Side-chain edits to a nanobody modelled against bacterial shikimate kinase

The target is a bacterial shikimate kinase, an enzyme of the pathway that supplies aromatic amino acids. The binder is a nanobody of 122 residues.

Target sequence: MLAVGTPTGRRRGVWISLIGFMGSGKSTVASLLGERALLPVVDLDREIVRREGAGIGELFRSRGETGFRAAELAALNALAPDADLVVACGGGLVTTPAAVARLRASGCVIWLDAPWETLQTRLAAAAAAGDDRPLLAAGDWEAARALDGARRPLYARAADFRVRTDQTAPEVTARRALTRHVAWQRQRAAVGT

Starting nanobody: QVQLQESGGGLVQAGGSLRLSCAASGNTISDYSIGWYRQAPGKERELVAGIFTEGITFYADSVKGRFTISRDNAKNTVYLQMNSLKPEDTAVYYCAVIPEYGLFGGNNFSYWGQGTQVTVSS

This is the structural model for those sequences.
């Protein structure tokens, strides 16, 4: 056996990816998870903004949702292939099968879930803090609820685990996510000998 | 940047039908999630139907079974077929982009046009 060994060994990074609807707690949990796991955190929406040189709203306006999903996939594929990361994903990423495939190829995918009433409360609080009340005009909550409902099967299919965020502190949620990731890695290491 | 123009309103007797059109210029309509909203005098604007980019549709309870939203990509147009119209459906109808990220803290569009009047007589 004449394999030339490289002592570094690692060819592809392992990700802990967080998916879920707006208001599910992805940013907060990703930050806490990164602290616990000693891993860099990538907020994919911020990475899209950095790469494209335009805000999320501007991208949706100028390129539509389809163009935004293309930029989202490009940002995901541009992440360093050997980096171990926590990846916080936008709520609509799961509508792009290639993006889901990329997440699942790199590691554990965790769906952060909360009931619609909890999501609405969190989104309303965030909008009030950001002075964006006009964007919550009558009807937009019904569209958002419909969008959450339509996406729940996609989150379920994409995820390895579902972790609730509506009845526990974010620190507990991050610990549960890390426990799931460690178990997932051990199972994969045992299979992929 | 997407410009949406509503048309197809008019006067119709109760039980009748109308088909509203939302034509896009400057951009491809299928790149956007589109909603039909309505506003009656003295009432708040309400979302009555929507179509997401992936083709999933949704309807307010007040119009389910009577209204159908559809998209014709060749004509760059979203339609609202309104059947079994009731006097309560009388309103100005608007089409607009459904802003996913605008719900969280950004203003994506200045997108309210003149609308199209629907009047349902008894």
């Amino acid at each position: 056996m004449l394999a030339v060994g490289t002592p570094t060994g690692r060819r592809r990074g392992v990700w802990i990816s967080l998916i879920g609807f707006m208001g599910s707690g992805k940013s907060t949990v990703a930050s806490l998870l990164g602290e616990r796991a000693l891993l860099p955190v990538v907020d994919l929406d911020r990475e899209i903004v950095r790469r494209e040189g335009a805000g999320i709203g501007e991208l949706f306006r100028s390129r539509g949702e389809t163009g935004f999903r293309a930029a989202e996939l490009a940002a995901l594929n541009a992440l360093a292939p050997d980096a171990d990361l926590v990846v916080a994903c936008g709520g609509g990423l799961v509508t792009t099968p290639a993006a889901v495939a990329r997440l699942r190829a790199s590691g554990c995918v965790i769906w952060l879930d909360a009931p619609w009433e909890t999501l609405q409360t969190r989104l309303a609080a965030a909008a009030a803090a950001g002075d964006d009340r006009p964007l919550l005009a009558a009807g937009d909550w019904e569209a958002a609820r419909a969008l959450d409902g339509a996406r729940r099967p996609l989150y379920a299919r994409a995820a390895d685990f579902r972790v609730r965020t509506d009845q526990t502190a974010p620190e507990v949620t991050a610990r549960r996510a890390l426990t799931r990731h460690v178990a997932w890695q051990r199972q994969r290491a045992a299979v992929g000998t | 940047q997407v410009q949406l123009q509503e048309s197809g309103g008019g006067l119709v007797q109760a039980g009748g039908s109308l088909r509203l059109s939302c034509a896009a210029s400057g951009n491809t309509i299928s790149d956007y999630s589109i909603g039909w909203y309505r506003q009656a005098p003295g009432k708040e604007r309400e979302l009555v139907a929507g179509i997401f980019t992936e083709g999933i549709t949704f309807y307010a309870d007040s119009v389910k079974g009577r209204f159908t939203i559809s998209r014709d990509n060749a004509k760059n147009t979203v339609y609202l077929q309104m059947n079994s119209l009731k006097p309560e459906d009388t309103a100005v109808y608007y089409c607009a982009v459904i802003p996913e990220y605008g719900l969280f803290g950004g203003n994506n569009f200045s997108y309210w046009g003149q609308g199209t009047q629907v009047t349902v007589s008894s």

The site combines helical surfaces, including target residues 60–69 and 140–151, with loops around target M22 and P134. Numbering runs sequentially along each chain, without an antibody scheme. All structures are predicted, and every effect reflects a computed assessment of the interface, not a measurement. Each trial edits the reference, the best design so far.

Trial 1 makes F109E in CDR3, where the phenylalanine lies against target F60 and R61. The edit is predicted to be neutral, and the reference stands. The glutamate finds no lasting partner, and binder F58 loses touch with target A143. The ring's packing therefore seems dispensable here.

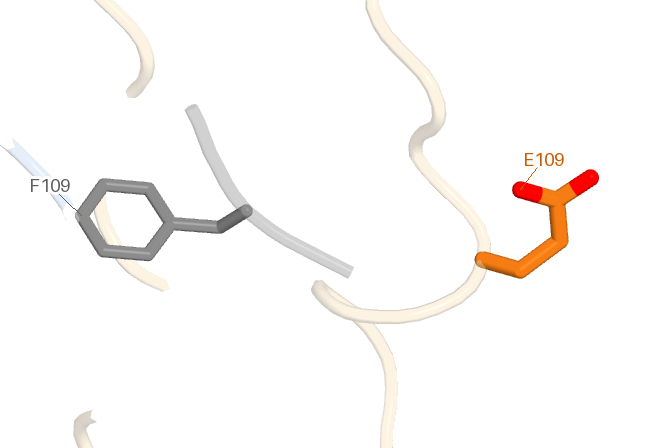
F109E, with the old binder laid onto the new pose and no target residue near enough to draw; close-ups show old side chains in gray, new ones in orange and target residues in blue. In every panel, a dashed line is a polar contact in that particular model; the text goes by what most predictions agree on, which may be fewer bonds.

Trial 2, G105H, replaces a CDR3 glycine that only grazes target D132. The variant ranks level with the reference and is not kept. The histidine makes no persistent contact, suggesting room for a side chain but little for it to grip.

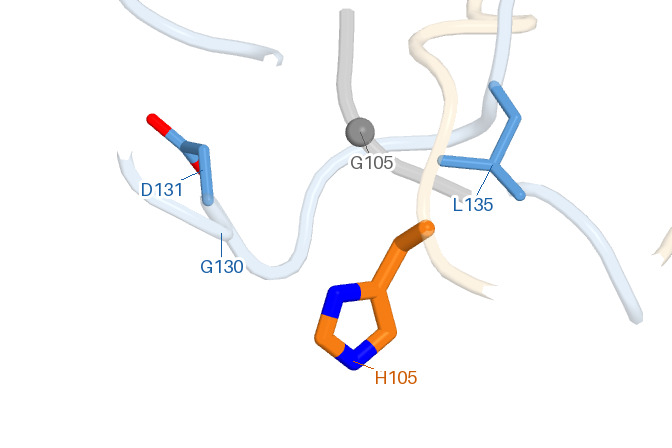
G105H near target G130, D131 and L135, with the old binder laid onto the new pose.

In trial 3, L103M alters a CDR3 leucine that brushes target M22 and L135. No change in affinity is expected, and leucine stays. The methionine rests on target A144, apparently trading one modest nonpolar contact for another.

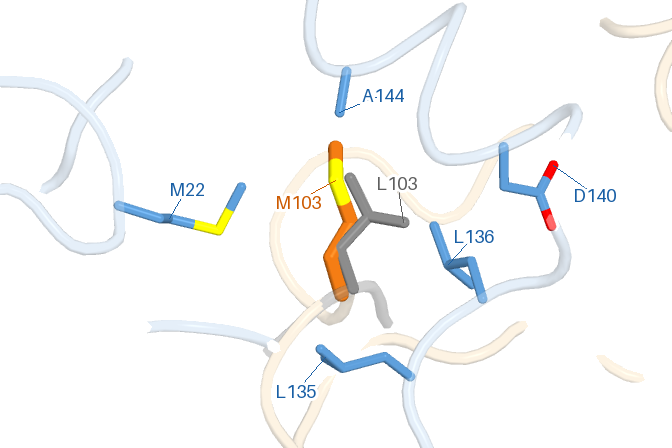
L103M among target M22, L135, L136, D140 and A144.

Trial 4 introduces Y32D in CDR1. The tyrosine hydrogen-bonds to the backbone of target R61 and lies over target G64. This edit is predicted to be strongly deleterious and is dropped. The variant cannot be placed on the target with confidence. Aspartate is probably too short to reach the same backbone, and it has no ring to cover the glycine.

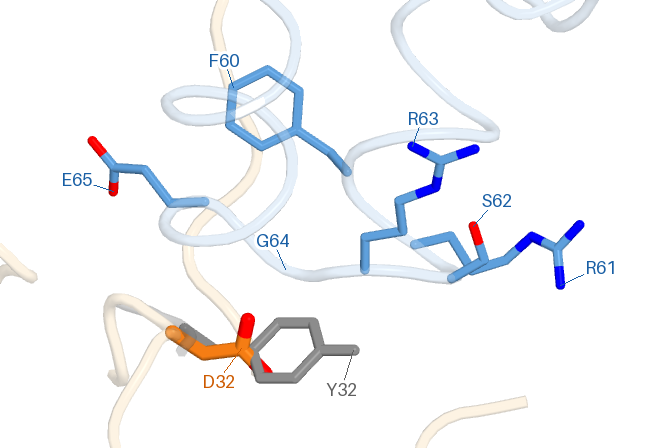
Y32D beside target residues F60 to E65, with the variant laid onto the earlier design's pose.

Trial 5 combines I98R/F104W/S110D in CDR3. The phenylalanine contacts target M22 and L123, while neither I98 nor S110 engages the target steadily. The variant ranks higher and becomes the reference. Binder R98 forms a salt bridge with target D140, W104 lies against target M22, D45, I56 and F60, and D110 remains unpartnered. Binder S33, L47 and E100 gain hydrogen bonds involving backbone atoms, though F58 leaves target A146. The new charge pair and the larger ring are both plausible contributors, but the trial cannot separate them.

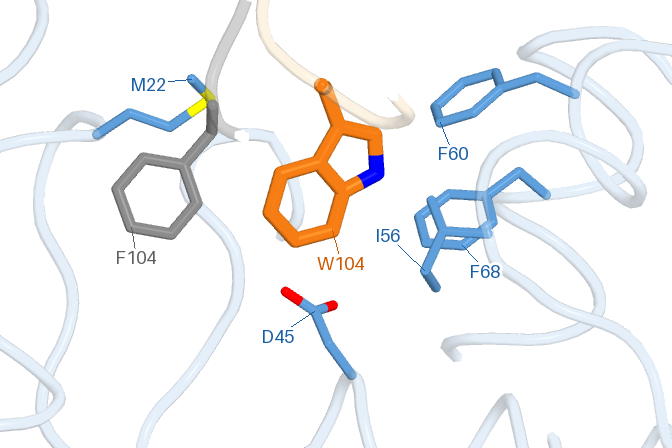
F104W with target M22, D45, I56, F60 and F68, the old binder laid onto the new pose.

Trial 6 makes W104H, replacing the ring that now contacts target M22, D45, I56 and F60. The predicted effect is neutral, so tryptophan is retained. Histidine still reaches target I56 and F60, and binder Y101 picks up target A143. In this arrangement of the loop, a smaller ring appears sufficient.

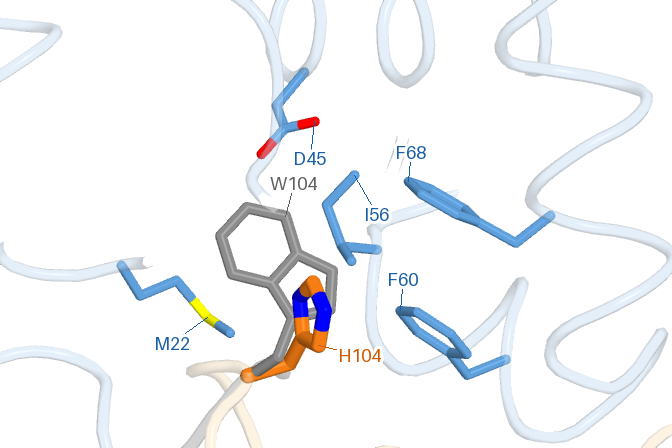
W104H with target M22, D45, I56, F60 and F68.

Trial 7 turns to CDR2 with I56K, at a binder isoleucine resting on target A150. The variant ranks far lower and is discarded. No reliable model of the complex emerges. A likely reason is that lysine brings a charge to a nonpolar helix face, where it would shed water without compensation.

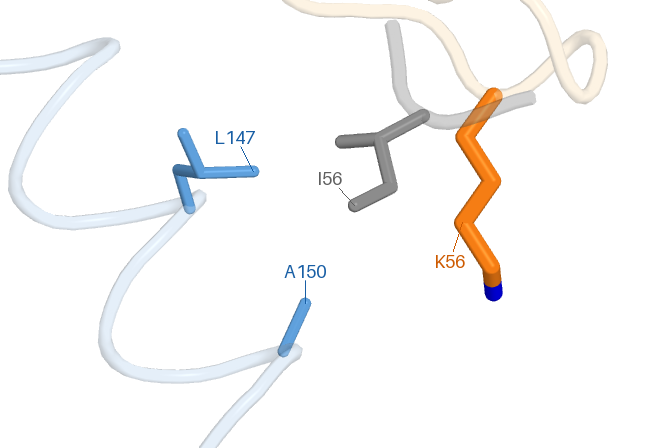
Binder I56K beside target L147 and A150.

In trial 8, D31T changes a CDR1 aspartate that pairs backbone to backbone with target E65 and both hydrogen-bonds to and packs against target T66. The edit is expected to reduce affinity sharply and is not adopted. Threonine keeps the backbone pairing and the packing but loses the hydrogen bond to T66. Binder S33 also loses its backbone bond to target E65, and Y37 parts from target A137. The carboxylate may help hold CDR1 in register.

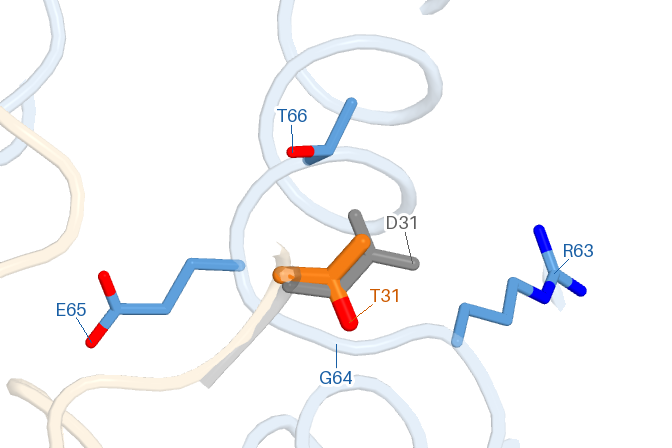
D31T beside target R63, G64, E65 and T66.

Trial 9 makes Y101P in CDR3. In the current reference, this tyrosine sits against target F21, M22 and A144. The edit is predicted to be beneficial and is carried forward. Proline retains target M22 and A144, while binder E100 gains packing on target M22 and L103 settles against target I56 and F60. In exchange, E100 loses its backbone bond to target E65 and W104 leaves M22. Because proline restricts the backbone, the gain may come from a loop shape that better places its neighbours.

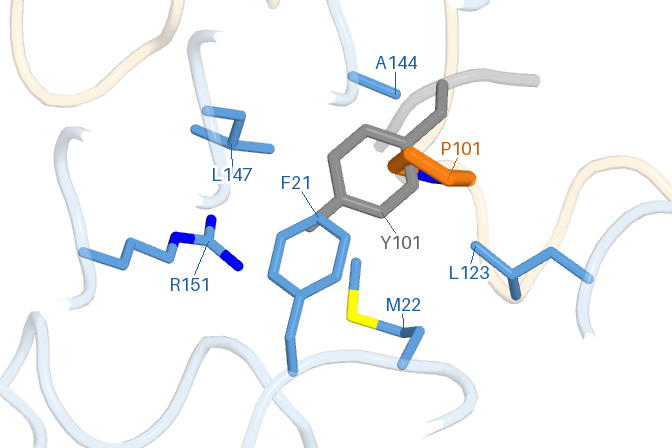
Y101P among target F21, M22, L123, A144, L147 and R151.

Trial 10 makes I56F, again at the binder isoleucine that touches target A150. Affinity is expected to be enhanced, and the variant becomes the reference. The phenylalanine spreads over target A146, L147 and A150. Nearby, binder T53, E54 and F58 gain packing on target T66, T95 and A146, respectively, while F52 leaves target A143 and Y111 leaves target R61. Small alanine side chains leave a shallow nonpolar surface, which a broad ring probably covers better than isoleucine or lysine.

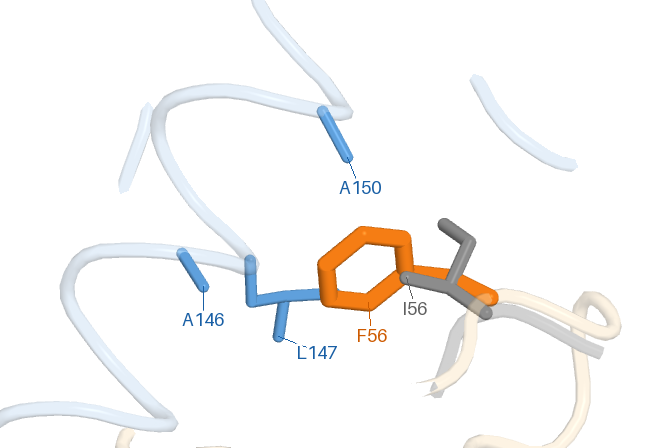
Binder I56F beside target A146, L147 and A150.

Trial 11 combines Y32F/E100D/D110P. Binder Y32 contacts target F60 and G64 and hydrogen-bonds to the backbone of R61 and G64. E100 has salt bridges to target R69 and R151 and, in this reference, a backbone bond to target E65, while D110 only skims target L135. The combination ranks far lower and is set aside. F32 packs against target R61 and G64 but lacks the hydroxyl needed for the hydrogen bonds. D100 keeps the salt bridges and touches target M22 and F60, but loses the backbone bond and lies near the like charge of E65. P110 remains marginal. Lost hydrogen bonds and repulsion could both matter, and no edit is isolated.

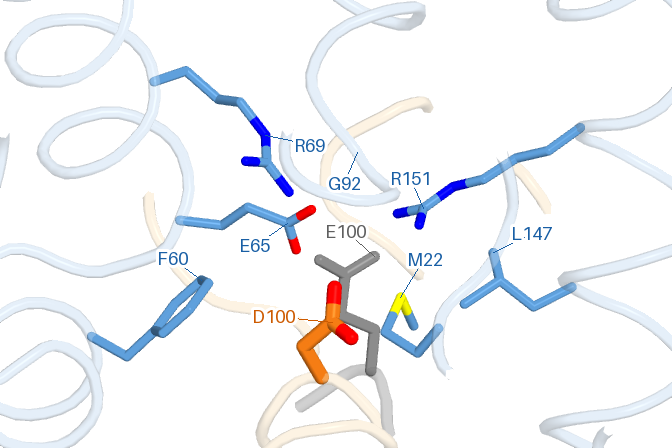
E100D among target M22, F60, E65, R69 and R151.

Trial 12, D31N, replaces the aspartate that now pairs with the backbone of target E65 and T66, besides hydrogen-bonding to and packing against T66. The variant ranks lower, so aspartate stays. Asparagine preserves the E65 pairing and a hydrogen bond to T66, but gives up the backbone pairing and packing with T66. Binder F56 also loses target L147. Together with D31T, this suggests that both the shape and the charge of aspartate count.

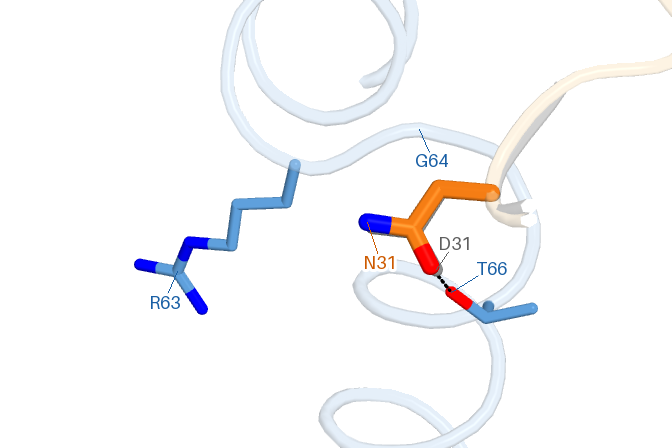
D31N beside target R63, G64 and T66.

Trial 13 makes P99M/W104M/N108I in CDR3. P99 rests on target F60, and N108 lightly touches target R61. W104 has by now shifted to lie against target P134, L136, W141 and A144. The set is predicted to be strongly deleterious and is not kept. M99 reaches target I56, G57 and F60, M104 touches only target I56, and I108 grazes target G57. Binder Y32 and R45 lose hydrogen bonds to the target backbone. Vacating the tryptophan's site or loosening the loop could be responsible.

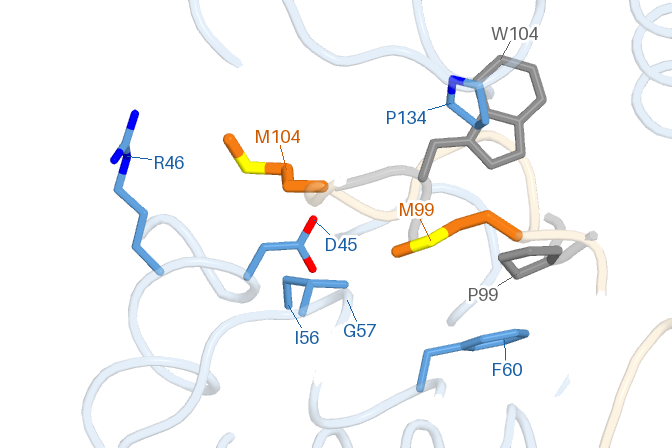
W104M and P99M near target D45, I56, G57, F60 and P134, with the old binder laid onto the new pose.

Trial 14 applies F56I/P101G/W104F. Binder F56 covers target A146, L147 and A150, P101 contacts target F21, L123 and A144, and W104 occupies the site by target W141. A large reduction in affinity is expected, and the reference is unchanged. Binder I56 reaches only target A150, G101 makes glancing contacts, and F104 moves to target M22, L123 and A127. Reversing I56F probably accounts for some of the loss, but the smaller ring and flexible glycine may contribute too.

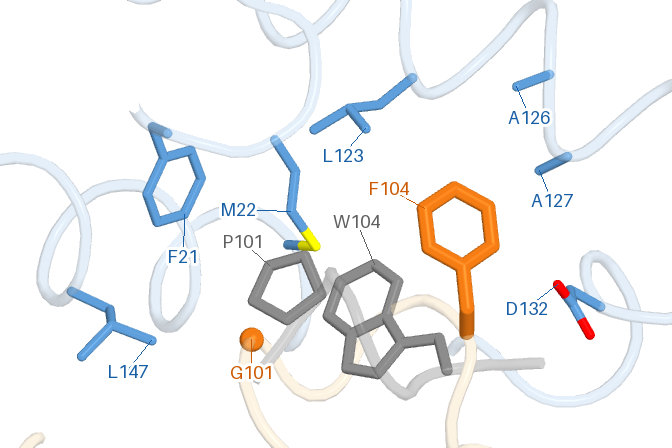
W104F and P101G near target F21, M22, L123, A127 and L147.

Trial 15 makes W104Y alone, replacing the tryptophan against target P134, L136, W141 and A144. The variant ranks far lower, and tryptophan remains. Tyrosine merely brushes target P134, and new packing of binder E100 on target F60 does not compensate. This site appears to need the broad indole ring. The neutral W104H result came when the residue faced a different surface, so tolerance here seems to depend on the loop's arrangement.

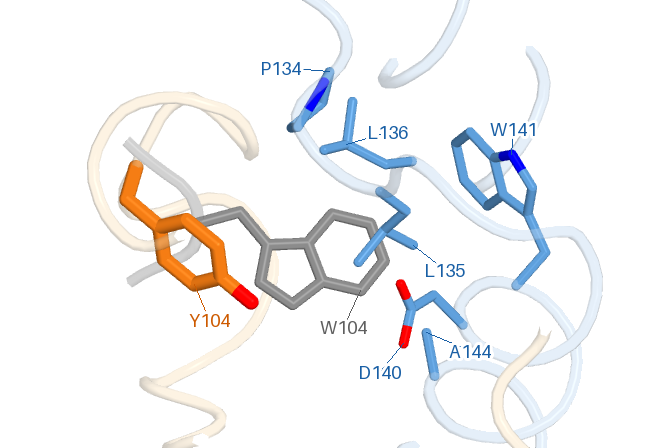
W104Y among target P134, L135, L136, D140, W141 and A144.

In trial 16, V97F enlarges a CDR3 valine that touches target F60. The edit is predicted to be deleterious and is dropped. The phenylalanine holds no steady contact with the target, perhaps because it is too bulky for the space valine fills.

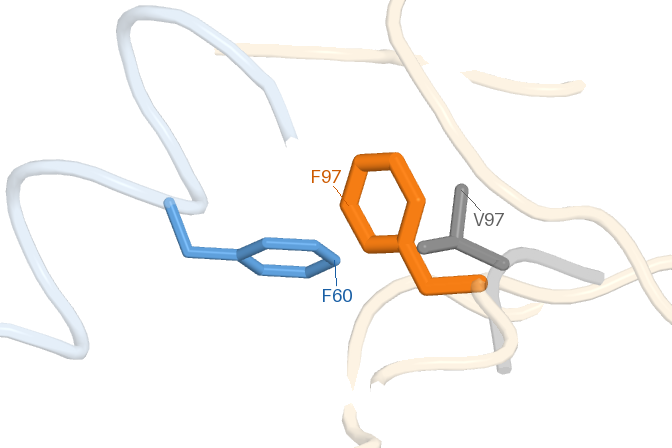
V97F beside target F60.

Trial 17 makes F52M/F56T/F58A in CDR2. Binder F52 contacts target L147, F56 covers target A146, L147 and A150, and F58 lies on target E142, A143 and A146. The variant ranks far below the reference and is discarded. Its placement on the target is uncertain. Removing these rings together probably strips most of the nonpolar cover from this helix, although their separate contributions are unknown.

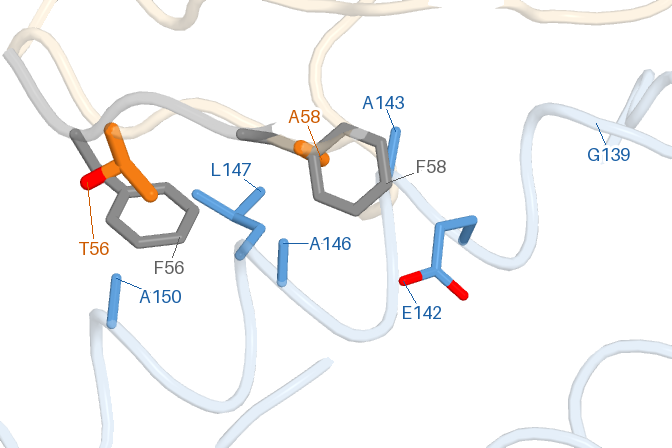
F58A and F56T near target E142, A143, A146, L147 and A150.

The best design is the reference from trial 10, carrying I56F/I98R/Y101P/F104W/S110D. It ranks far higher than the starting nanobody, and its interface is predicted with confidence.

Final nanobody: QVQLQESGGGLVQAGGSLRLSCAASGNTISDYSIGWYRQAPGKERELVAGIFTEGFTFYADSVKGRFTISRDNAKNTVYLQMNSLKPEDTAVYYCAVRPEPGLWGGNNFDYWGQGTQVTVSS

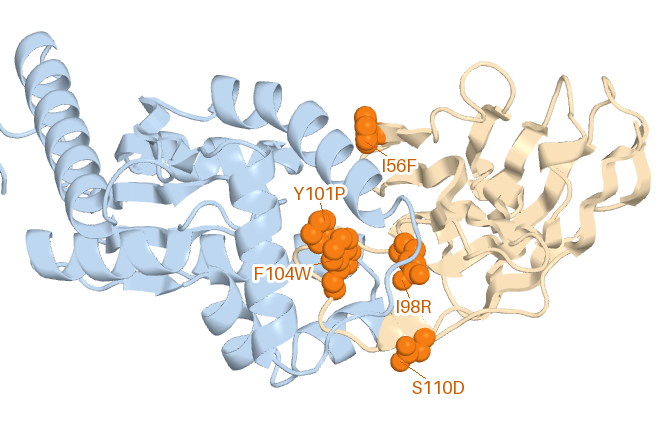
The final complex, with the target in pale blue, the binder in pale orange and side chains that differ from the start as orange spheres.

The predictions favor a binder that joins precise polar contacts to broad nonpolar packing. In CDR1, they favor D31 and Y32, which hydrogen-bond along target R61 to T66. In CDR2, they favor aromatic cover of the helix from target E142 to A150, with direct support for F56 and only joint evidence for F52 and F58. In CDR3, they favor compact V97 against target F60, proline at 101, and tryptophan at 104 beside target L136 and W141. Binder R98 pairs with target D140, and E100 with target R69 and R151, though neither is tested alone.

Binder positions 103, 105 and 109 tolerate the edits tried on the starting design. The changes to avoid, according to the predictions, are lysine at binder position 56, threonine or asparagine at 31, aspartate at 32, a bulky ring at 97, and a smaller ring at 104 once that residue sits against target W141.